The target is a DUF3168 domain-containing protein from Actinomycetes.

Target sequence: MGRRLPRVNALLLAVLRSALAPRVAVGTRIPGRMRYPFVLARRVGGAAPDPRLFYDVALVDVQVWATSDAEAEDIAQQSRGALADAARPPQWAFPGLGHIQHFSEEAAPVDIPSDAEDHGIYRYQATYTLTVRPPRAA

Starting nanobody (VHH), numbered sequentially along the chain: EVKLVESGGGLVQPGGSLRLSCAASGFDFRYAPFGWYRQTPGKQRDLVADIKVDDRTNYGDSVKGRFTISRDNTKNTVYLQMNSLKPEDTAVYYCAAVSIFDEDDTYWGQGTQVTVSS

Every structure and binding outcome here comes from computation, not from experiment.

Step 1 is S99->G, in the nanobody's CDR3, and it comes out behind the starting design in the prediction. S99 makes a backbone hydrogen bond to target R17, whereas the glycine variant cannot be placed reliably on the target. Glycine has the same backbone atoms, so the likely cost is extra flexibility in the loop that presents them. S99 stays.

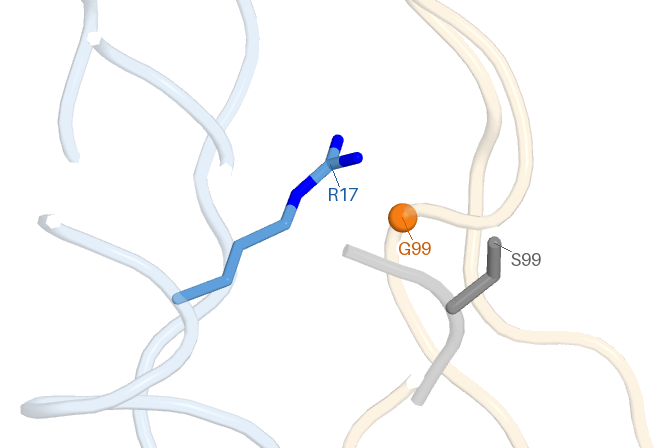
S99->G beside target R17, with the old side chain in gray, the new one in orange and target residues in blue. The close-ups each come from a single predicted structure, whose polar contacts are dashed; only those that persist from model to model count as bonds in the text.

Step 2, F101->W in CDR3, leaves predicted binding about the same. Both rings rest against target L97, which suggests that there is room for tryptophan but little for its extra surface to do. The working design keeps F101.

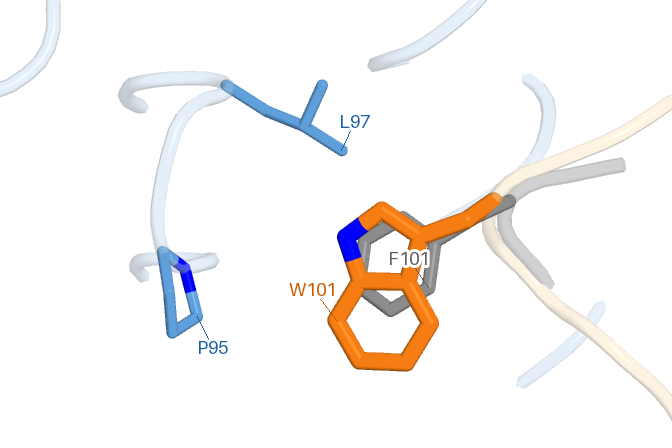
F101->W with target P95 and L97.

With step 3, F34->N in CDR1, the modelled interface deteriorates. F34 only grazes target P22, yet the asparagine variant has no dependable binding mode. This position usually points into a nanobody's core, so a small polar residue may undermine the support for CDR1. The edit is dropped.

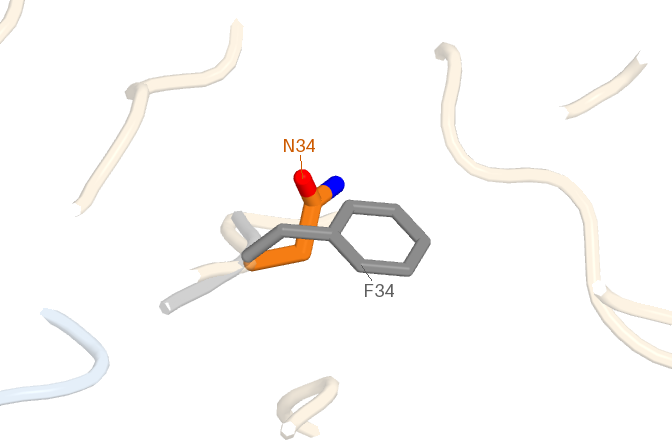
F34->N, with the variant laid onto the earlier design's pose and no target residue close enough to be drawn.

Step 4 makes I100->F in CDR3, and the variant is less likely to bind, by the model. I100 sits against target A14 and R17, both in a helix, and F94, in a loop. With phenylalanine, the model cannot settle on a complex. Both side chains are hydrophobic, so shape is the probable issue: a broad, flat ring may not fit where a compact, branched group does. I100 is retained.

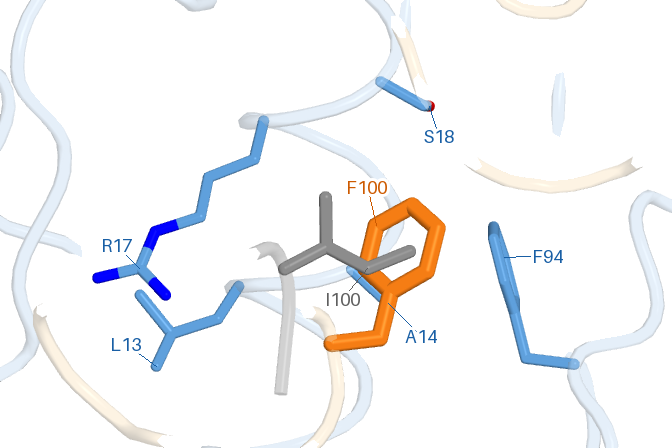
I100->F among target L13, A14, R17, S18 and F94.

Step 5, K52->Y in CDR2, is predicted to diminish binding. K52 lies against target A19, while the tyrosine variant's placement is uncertain. A slender lysine can plausibly follow the end of the target helix more easily than a rigid ring can, and K52 stays.

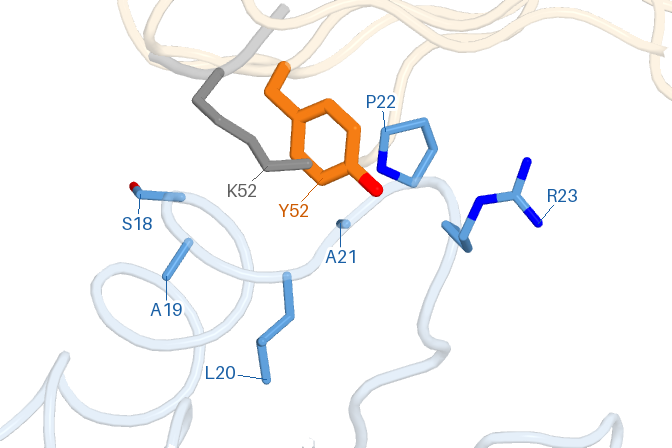
K52->Y along the target stretch from S18 to R23.

Step 6 is Y31->F in CDR1, which comes out roughly level in the prediction. Either ring contacts target F94 and P95, so the hydroxyl appears dispensable in this background. The working design is still the starting sequence.

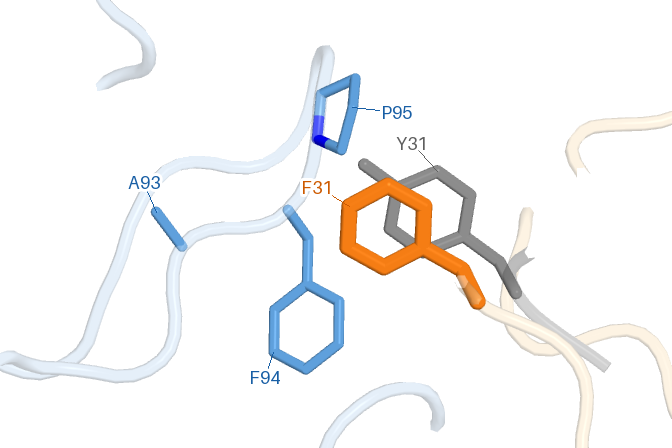
Y31->F with target A93, F94 and P95.

In step 7, T106->Y in CDR3, the modelled interface improves. T106 has no consistent contact with the target, but Y106 reaches target P22, lying against it and hydrogen bonding to its backbone. Tyrosine suits such a spot because aromatic rings pair well with proline and the hydroxyl can bond to exposed backbone.

Elsewhere, binder D105 gains a salt bridge to target R35, while binder Y31 and V53 lose their contacts with target F94 and S18, respectively. The benefit may therefore involve some resettling of the whole interface. Y106 joins the working design.

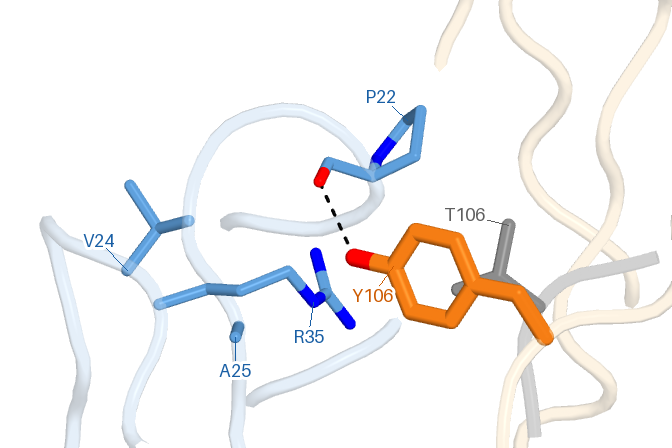
T106->Y with target P22, V24, A25 and R35.

Step 8, K52->R in CDR2, comes out far behind the new working design in the prediction. In that design, K52 runs along target A19, L20 and A21, and with arginine no convincing complex emerges. The positive charge is preserved, so charge alone is not enough. Together with the tyrosine result, this suggests a site that handles wide, flat end groups poorly. Lysine remains.

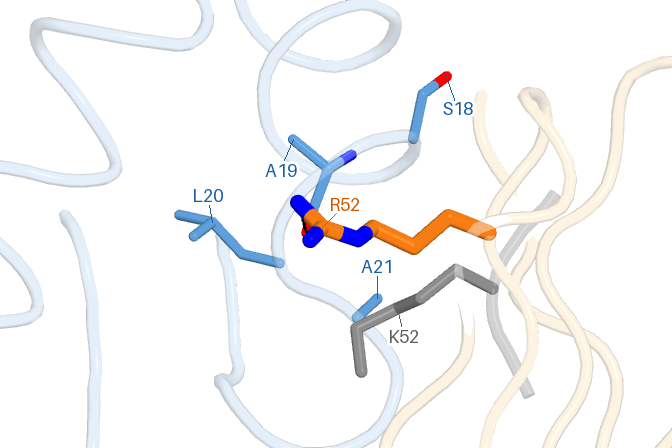
K52->R beside target S18, A19, L20 and A21.

Step 9 repeats Y31->F in CDR1, now alongside Y106, and the variant is far less likely to bind, by the model. Here Y31 leans on target P95 without the F94 contact, and the phenylalanine version cannot be positioned with confidence. The contacts do not explain why the hydroxyl should matter now. Y31 stays, and the contrast with step 6 shows why a neutral edit needs rechecking when its background changes.

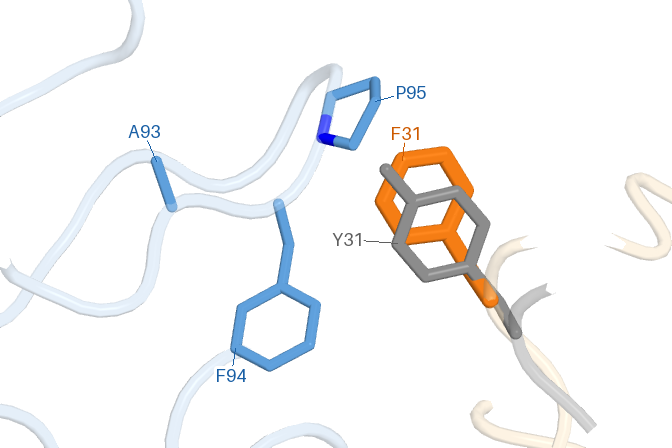
Y31->F near target A93, F94 and P95.

Step 10 makes I100->Y in CDR3, which is predicted to diminish binding sharply. Isoleucine still nestles among target A14, R17 and F94, while tyrosine leaves the binding mode unresolved. Both aromatic replacements fare poorly, which strengthens the inference that a ring is the wrong shape for this patch. The edit is discarded.

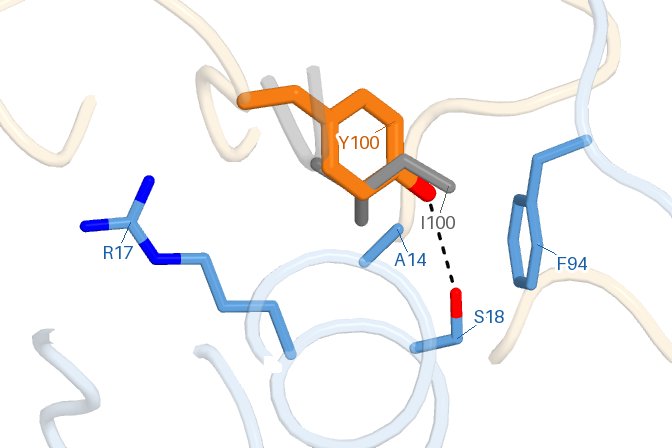
I100->Y among target A14, R17, S18 and F94.

With step 11, F34->W in CDR1, the modelled interface deteriorates badly. The light brush of F34 against target P22 gives way to an uncertain complex, and so small a contact hardly explains the drop. Since a smaller polar residue and a larger aromatic one both do worse, F34 probably fills a closely fitted space within the nanobody. It is kept.

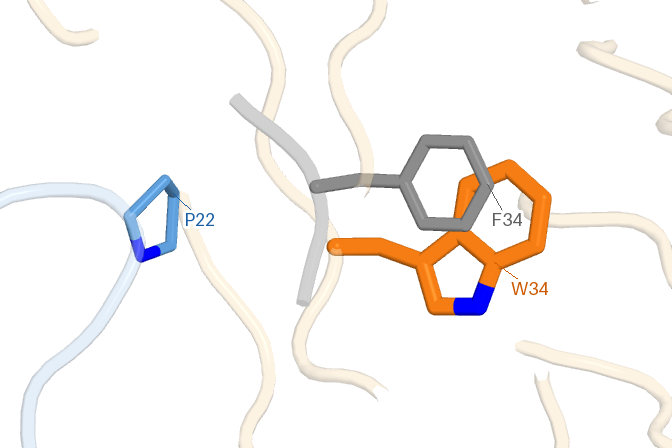
F34->W with target P22.

Step 12, D105->G in CDR3, comes out ahead in the prediction. D105 forms the salt bridge to target R35, whereas G105 only skims target R17. Binder Y106 also gives up its hydrogen bond and ring contact with target P22. In exchange, binder E103 gains a backbone hydrogen bond to target R17 and a contact with target G27, and binder Y31 regains target F94.

Glycine allows backbone angles that other residues disfavor, which may let CDR3 lie differently against the target. Exposed salt bridges often contribute little, so that could be a worthwhile trade. G105 is carried forward with Y106.

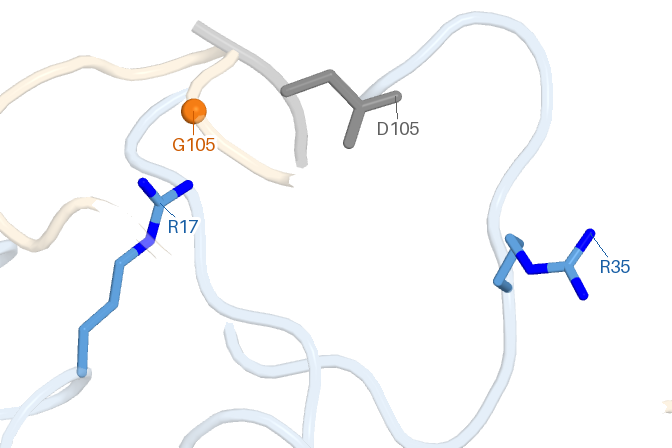
D105->G with target R17 and R35.

Step 13 is V53->I in CDR2, and it is predicted to boost binding greatly. V53 has no stable target contact in the working design, while I53 rests on target S18. Isoleucine keeps valine's branching and adds one carbon, apparently enough to close the gap to the helix. Binder E103 also picks up target R29, and binder F101 loses a contact with target P95, so the effect may not be purely local. I53 enters the working design.

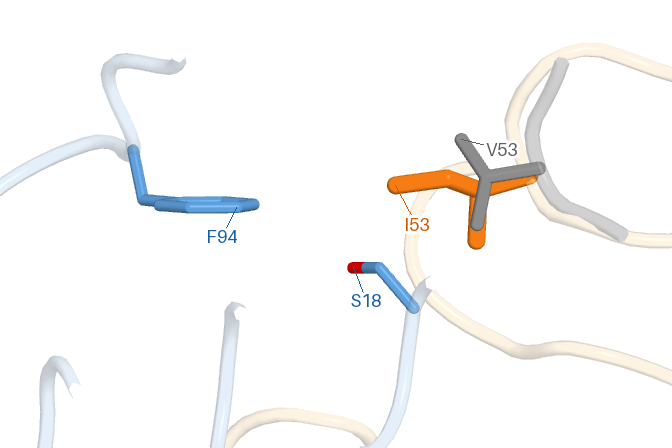
V53->I with target S18 and F94.

Step 14, R56->S in CDR2, makes little difference to the prediction. R56 has only glancing contact with target S18 and A19, and serine has none that persists, although binder K52 gains a contact with target A21. Position 56 looks peripheral, and the working design keeps its arginine.

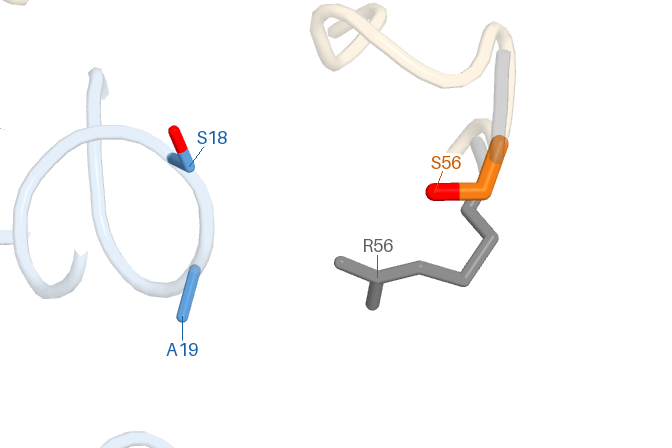
R56->S near target S18 and A19.

Step 15 makes D102->S in CDR3, and the variant is much less likely to bind, by the model. Both residues form a backbone hydrogen bond to target R17, so that contact does not account for the result. Aspartate may offer a favorable charge near the arginine or help hold the loop's shape. D102 stays.

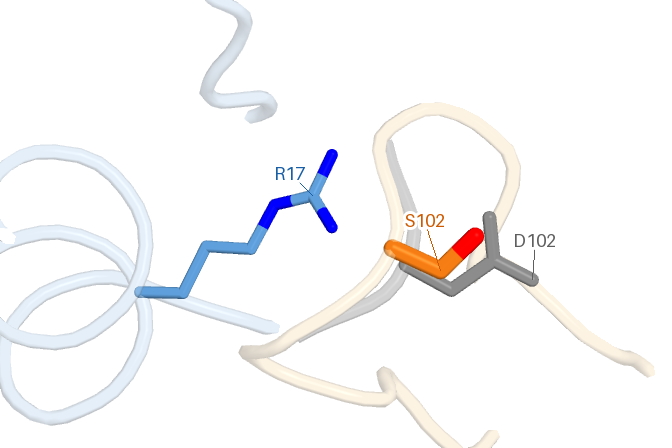
D102->S beside target R17.

The top-ranked variant is the one from step 13, combining V53->I, D105->G and T106->Y. It comes out far ahead of the start in the prediction, and its interface is modelled with confidence.

Final sequence: EVKLVESGGGLVQPGGSLRLSCAASGFDFRYAPFGWYRQTPGKQRDLVADIKIDDRTNYGDSVKGRFTISRDNTKNTVYLQMNSLKPEDTAVYYCAAVSIFDEDGYYWGQGTQVTVSS

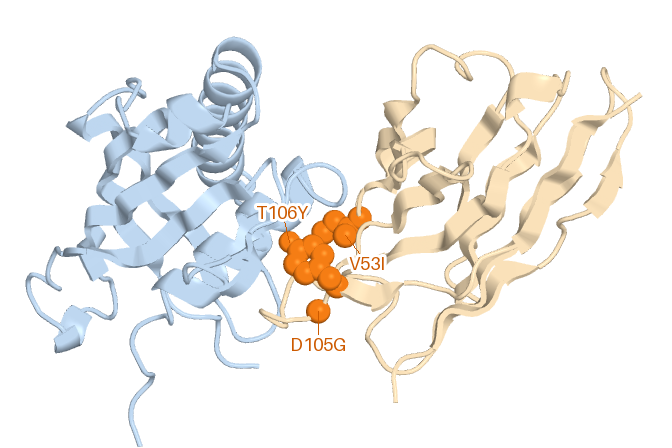
The whole final complex, with the target in pale blue, the binder in pale orange and the side chains that differ from the start as orange spheres.

The predictions favor a binder whose CDR3 gathers around target R17. Binder S99, D102 and E103 make backbone hydrogen bonds to it, while V98, I100 and Y106 lie against it. E103 also extends along target G27, T28 and R29, hydrogen bonding to T28. Tyrosine is favored over threonine at binder position 106, where it ends up touching target A25 and bonding to the backbone of target V26. Within the same loop, the model prefers isoleucine at 100, aspartate at 102 and glycine at 105, and it accepts either phenylalanine or tryptophan at 101 in the starting background.

The target's A21 to R23 loop is held by binder P33, D50, K52 and V98, together with framework residues Y37 and L47. K52 and Y37 hydrogen bond to its backbone. Nearby, the predictions favor the reach of binder I53 toward target S18, and binder Y31 against target P95.

On the binder, they disfavor aromatic rings at 100, arginine or tyrosine at 52, glycine at 99, serine at 102, and asparagine or tryptophan in place of F34. Removing the Y31 hydroxyl is also disfavored once Y106 is present. Overall, the modelled site appears to reward close fit and a suitably shaped CDR3 more than bulk alone.